Interface mutations in a minibinder designed against endoribonuclease YbeY

The target was endoribonuclease YbeY, or possibly one domain of it, from an unclassified member of Candidatus Omnitrophota. The site comprised a face of β-strands bearing both hydrophobic and charged side chains, together with adjoining helical and loop residues.

Target sequence: MKIIIKNLQKKIPINPKRIKSAVLKALSSPHASLKYNKTIKEGRGEITFCFVNDKKIKSLNREFLHKNYSTDVLSFDFSTQGKEIFADVVISTDTAVRNATIYKTSSLYEVYLYVVHGTLHLLGYDDKTKEQRKIMDQKAKEILKYVITKD

Starting 66-residue minibinder: MSRREEALAFIKRLLKEAVRRGVITPEQADNYYKSNAVILQLLNEEEGFKMYDRRVERARRLLEES

All structures and binding outcomes described here were computed, and none was measured. Each variant was made from and compared with the baseline, the best design up to that point. Target residues are identified as such; all others belong to the binder.

1. Asn31Asp + Asn36Ser gave a large predicted gain and became the baseline. In helix 2, Asp31 kept the hydrogen bond to the target Asp77 backbone, while its packing shifted from target Asp77 and Phe78 to Phe76. Arg55 and Arg58 newly engaged target Phe78. Position 36 made no persistent contact before or after, but the two contributions could not be separated.

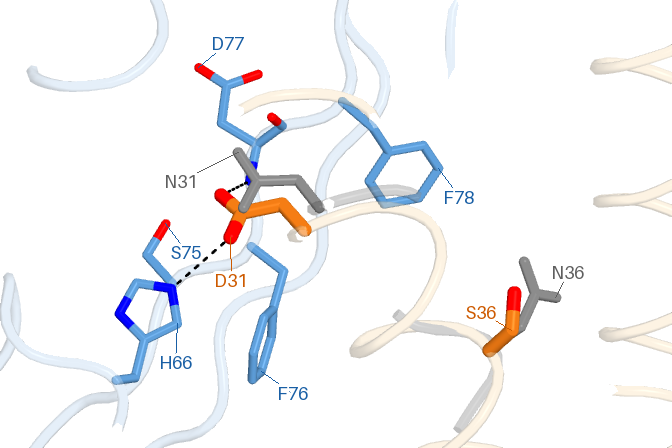
Asn31Asp + Asn36Ser, with old side chains in gray, new ones in orange and target residues, including Phe76, Asp77 and Phe78, in blue. Dashes in these pictures mark polar contacts in a single prediction; the text follows the consensus of the predictions, so the two can differ.

2. Asp31Asn + Ser35Gly was predicted to be neutral, and the baseline stood. Asn31 retained the backbone hydrogen bond, whereas Gly35 gave up serine's hydrogen bond to target Asp88 and its contact with target Phe78. A negative charge at position 31 thus appeared dispensable, at least alongside Gly35.

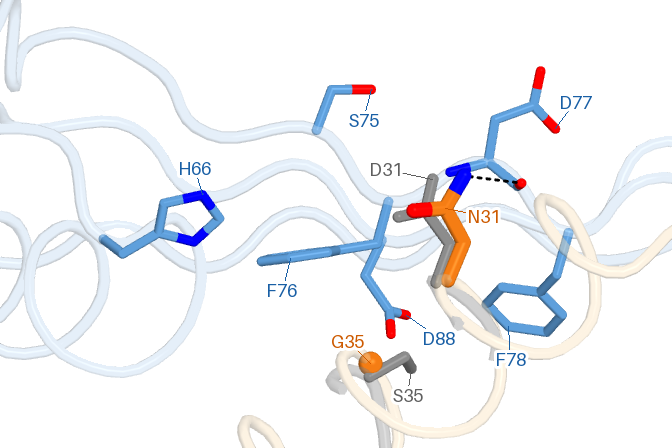
Asp31Asn + Ser35Gly with target Phe76, Asp77, Phe78 and Asp88.

3. Asp31Gly + Arg55Lys was computed to be strongly unfavorable and was discarded. Gly31 lost the hydrogen bond to target Asp77. In helix 3, Lys55 preserved the salt bridge to target Asp88 but not the packing against target Phe78, whose backbone also lost its bond to Arg58. Either mutation may have loosened the hold on this segment.

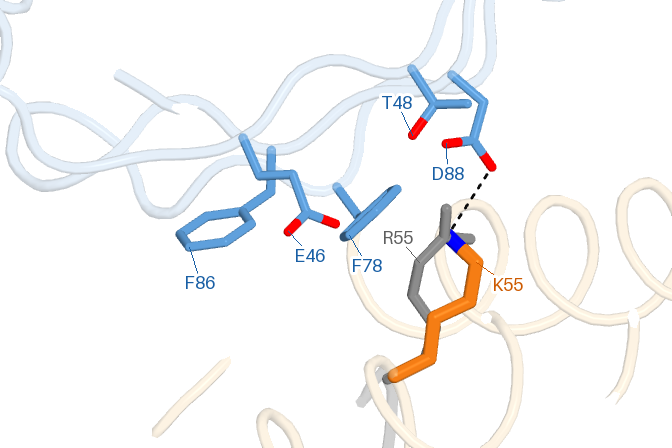
Arg55Lys with target Phe78, Phe86 and Asp88.

4. Gln41Lys + Arg58Thr produced a large predicted loss and was not kept. Where Gln41 in helix 2 had made only glancing contact, lysine formed a hydrogen bond to target Ser59 and a salt bridge to target Glu63. The shorter Thr58 in helix 3 lost its bonds to target Glu84 and the Phe78 backbone, although Arg61 picked up the former. New polar contacts were evidently no guarantee of improvement.

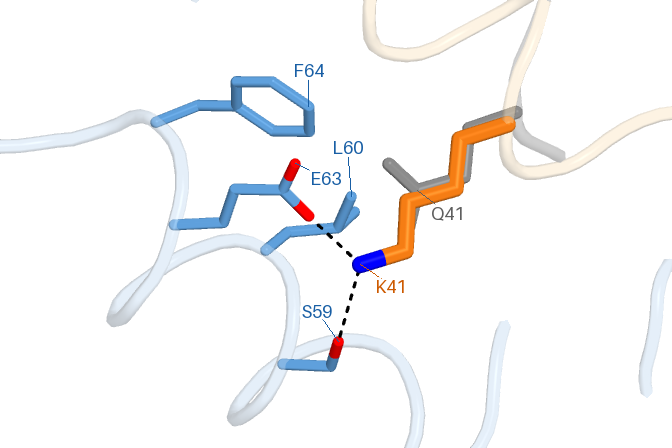
Gln41Lys with target Ser59, Leu60, Glu63 and Phe64.

5. Val38Phe + Glu47Gln was predicted to destabilize the complex markedly and was dropped. Val38 in helix 2 had rested against target Leu60, Phe64 and Phe76; phenylalanine reached target Cys50 and Val90 but left Phe76. Gln47 in helix 3 lost the salt bridge to target Lys6. Leu42 also parted from target Leu60, suggesting that the bulky ring disturbed neighboring packing.

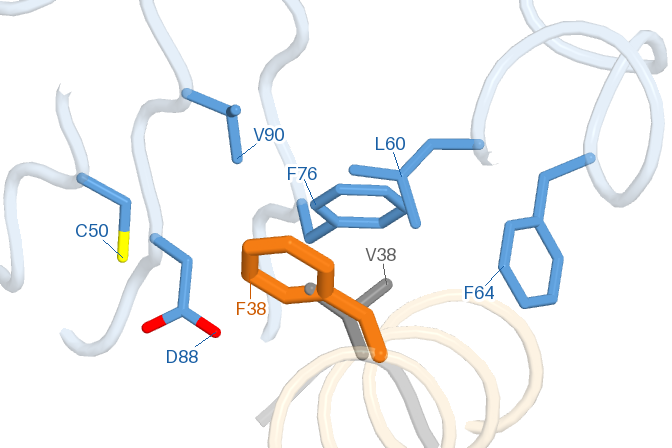
Val38Phe with target Cys50, Leu60, Phe64, Phe76 and Val90.

6. Gln28Val + Arg58Thr was computed to be neutral, leaving the baseline in place. Val28 in helix 2 exchanged a hydrogen bond to the target Ser79 backbone for packing against target Phe78. Thr58 again lost arginine's polar contacts, Arg61 again paired with target Glu84, and the Glu47 salt bridge disappeared. Either Val28 compensated, or Thr58 cost little and the loss in variant 4 owed more to Lys41.

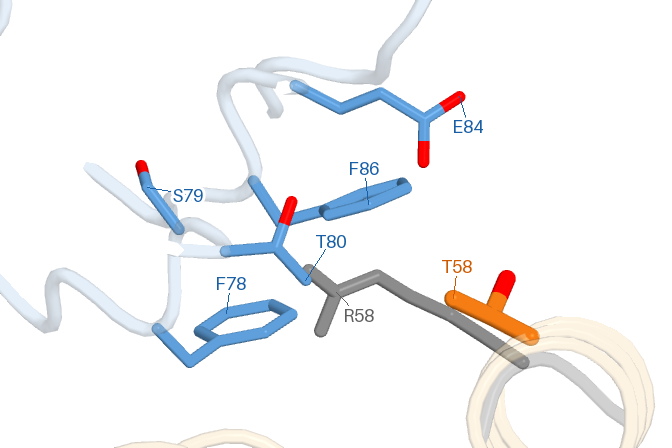
Arg58Thr with target Phe78, Glu84 and Phe86.

7. Ala37Leu + Glu47Leu was predicted to be strongly deleterious and was rejected. Leu37 in helix 2 lay against target Phe64, as alanine had, while Leu47 could not pair with target Lys6. Asp31 and Lys34 lost their hydrogen bonds to the target backbone, so a shift of helix 2 may have added to the effect of the missing charge.

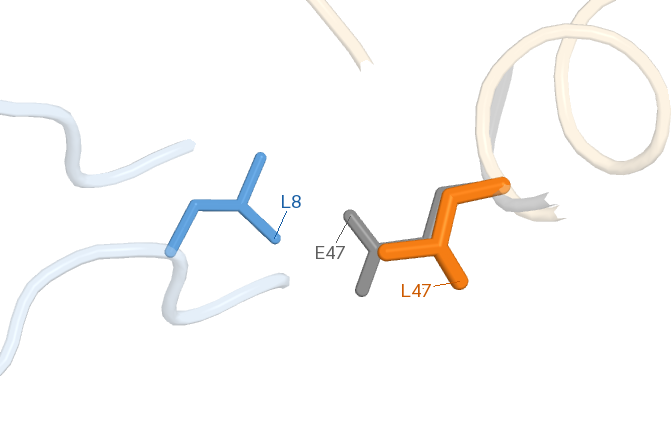
Glu47Leu with target Leu8, the old binder superimposed on the new pose.

8. Ser36Thr + Leu43Phe was predicted to be beneficial, and both mutations were carried forward. In the loop after helix 2, Leu43 had contacted target Lys6 and Leu8; phenylalanine spread across target Ile4, Lys6, Thr48 and Cys50. Thr36 had no lasting partner, making broader coverage of the strands the likelier explanation, although neither mutation was tested alone.

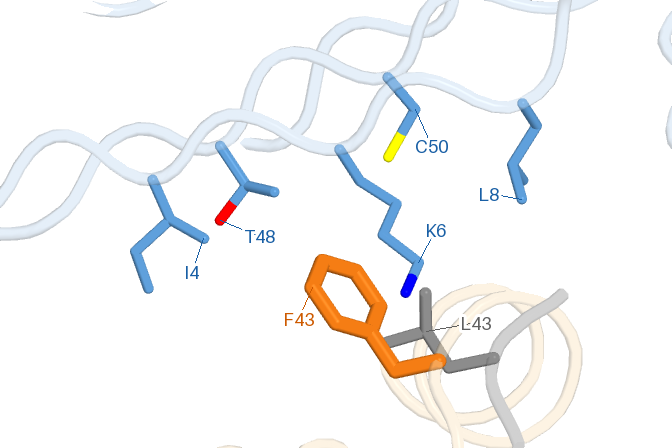
Leu43Phe with target Ile4, Lys6, Leu8, Thr48 and Cys50.

9. Lys34Val + Ser35Gly was predicted to stabilize the complex and became the baseline. Like lysine, Val34 packed against target Phe64 and Phe76, while Gly35 only grazed the surface and Asp31 gained packing with target Asp77. A compact hydrophobic residue may have suited the aromatic pair better, and glycine may have let the helix settle closer.

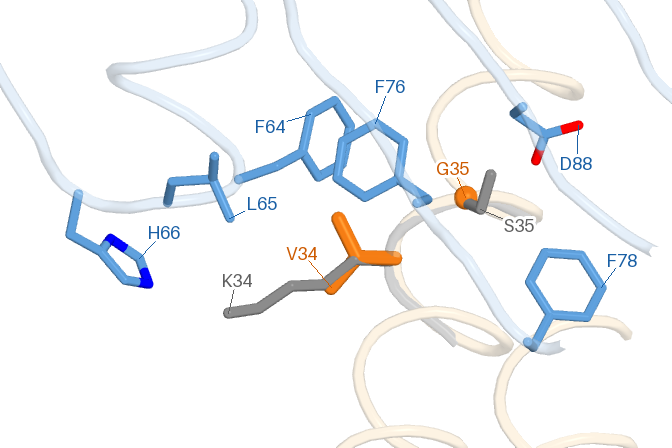
Lys34Val + Ser35Gly with target Phe64, Phe76, Phe78 and Asp88.

10. Asp31Gly + Arg55Gly brought a large predicted loss and was discarded. The hydrogen bond to target Asp77 and the salt bridge to target Asp88 both vanished, and Ile39, Leu42 and Phe43 each lost some packing on the strands. Besides removing side chains, the glycines may have weakened their helices.

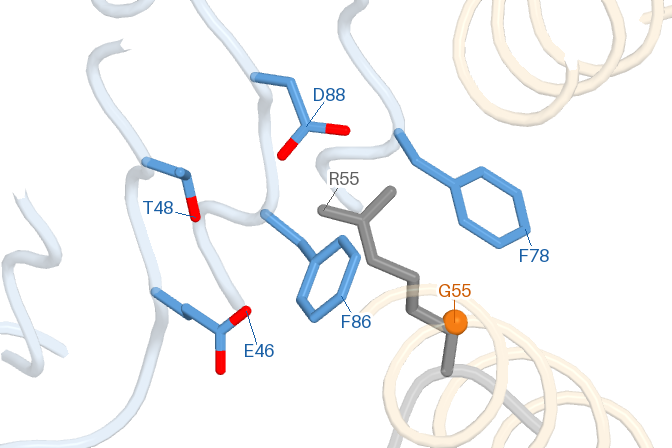
Arg55Gly with target Glu46, Phe86 and Asp88.

11. Arg58Gln + Arg61Ala was computed to be unfavorable and was not retained. Gln58 still lay against target Phe86 but no longer bonded to the target Phe78 backbone, and neither position could now form a salt bridge with target Glu84. These losses apparently outweighed any relief of repulsion between Arg61 and target Arg44.

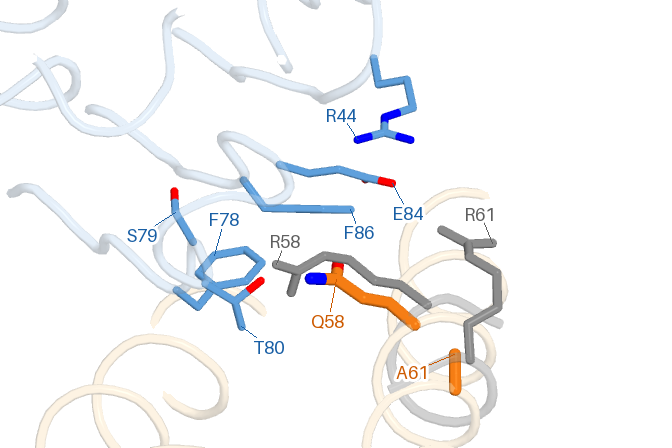
Arg58Gln + Arg61Ala with target Arg44, Phe78, Glu84 and Phe86.

12. Lys50Ala + Arg54Gly made no appreciable predicted difference, and the baseline remained. Position 50 in helix 3 had no stable target contact in either form. Removing Arg54 eliminated a salt bridge to target Glu46 but also a like-charge approach to target Lys2. Arg55 took over the bridge, which may have helped balance the exchange.

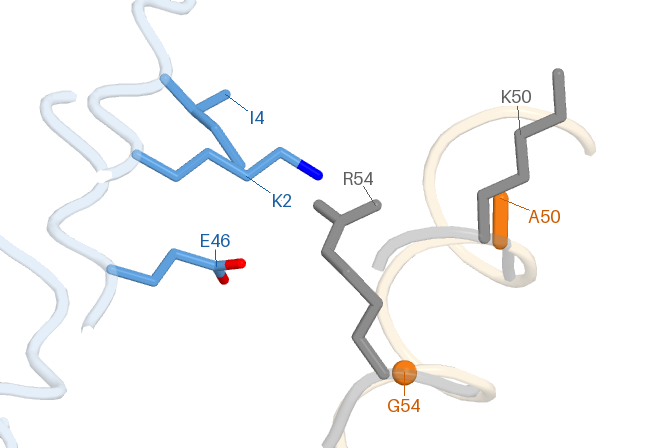
Lys50Ala + Arg54Gly with target Lys2, Ile4 and Glu46.

13. Tyr32Phe + Leu62Phe was predicted to be deleterious and was set aside. Phe32 in helix 2 kept tyrosine's packing against target Phe78, and Phe62, late in helix 3, made fuller contact with target Thr80 than leucine had. The contacts did not explain the loss.

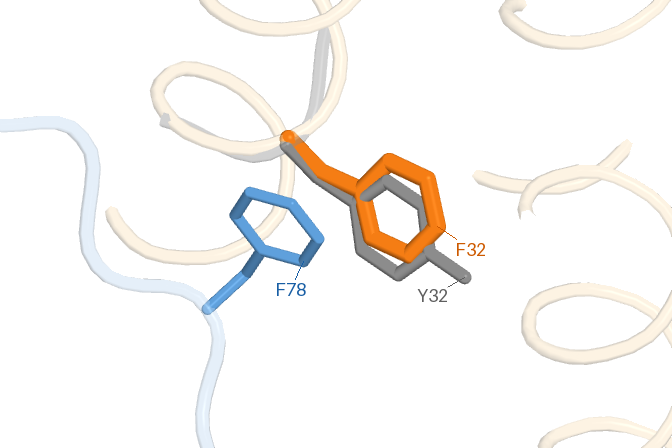
Tyr32Phe with target Phe78.

14. Phe43Glu + Asn44Glu was computed to be highly unfavorable and was rejected. Glu43 formed a salt bridge with target Lys6 but abandoned target Ile4, Thr48 and Cys50, while its loop neighbor Glu44 found no regular partner. Ile39 also lost packing. An exposed ion pair was probably a poor substitute for covering this largely nonpolar patch.

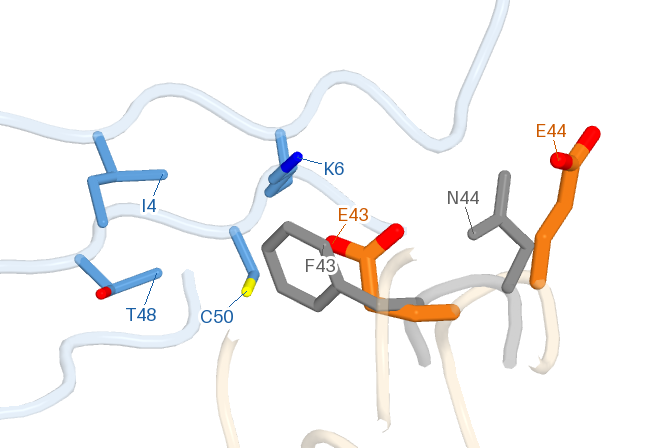
Phe43Glu + Asn44Glu with target Ile4, Lys6, Thr48 and Cys50.

15. Asp31Ile + Arg58Ser resulted in a predicted loss and was not adopted. The new residues still packed against target Phe76 and Phe86, respectively, but position 58 lost its salt bridge. Hydrogen bonds from positions 31, 58 and 28 to the backbone of target Asp77, Phe78 and Ser79 all disappeared, suggesting that packing alone held this segment less well.

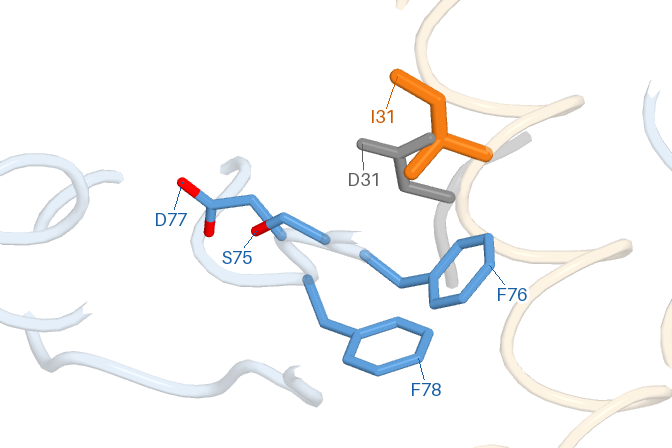
Asp31Ile with target Ser75, Phe76, Asp77 and Phe78.

16. Phe43Leu + Met51Ile was predicted to be neutral and did not replace the baseline. Leu43 returned to target Lys6 and Leu8, and Ile51 in helix 3 lost methionine's packing against target Ile4 and Thr48. The contacts left this tolerance unexplained, and it cautioned against crediting Phe43 alone for the gain in variant 8.

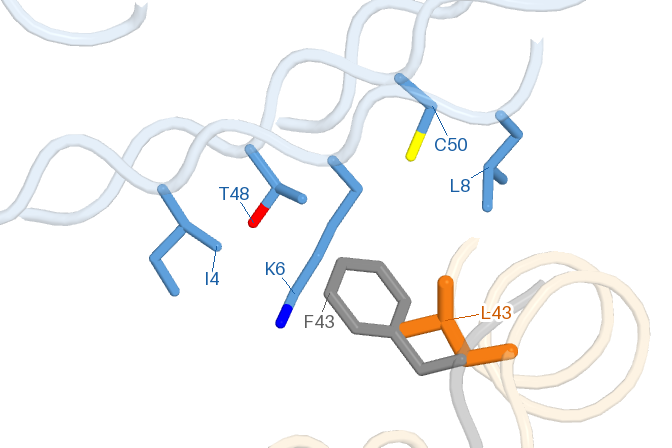
Phe43Leu with target Ile4, Lys6, Leu8, Thr48 and Cys50.

The best design was variant 9, which differed from the start by Asn31Asp + Lys34Val + Ser35Gly + Asn36Thr + Leu43Phe. It showed a large predicted gain over the starting design, and its interface was modelled with confidence.

Final sequence: MSRREEALAFIKRLLKEAVRRGVITPEQADDYYVGTAVILQLFNEEEGFKMYDRRVERARRLLEES

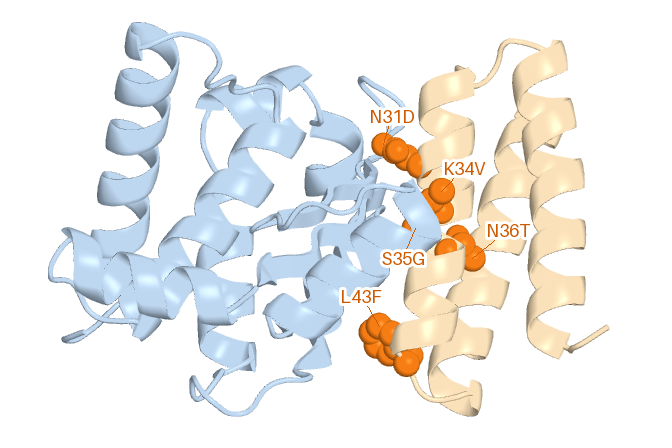
The final complex, with the target in pale blue, the binder in pale orange and side chains that differ from the start as orange spheres.

Overall, the predictions favored a hydrophobic center bordered by polar anchors. Compact side chains at 34, 37 and 38 covered the patch formed by target Leu60, Phe64 and Phe76, and Tyr32 met target Phe78. Leu42 and a hydrophobic residue at 43, phenylalanine or leucine, extended onto the strands, while serine or glycine fitted at 35. At the border, the favored designs had aspartate or asparagine at 31 for the target Asp77 backbone, Arg55 for target Asp88, arginine at 58 or 61 for target Glu84, and Glu47 near target Lys6, although that last salt bridge was not always needed.

With the caveat that mutations were tested in pairs, the predictions disfavored extra bulk at 37 or 38, lysine at 41, acidic residues at 43 and 44, glycine or isoleucine at 31, and phenylalanines at 32 and 62 together. They also disfavored replacing Glu47, Arg55, or both Arg58 and Arg61.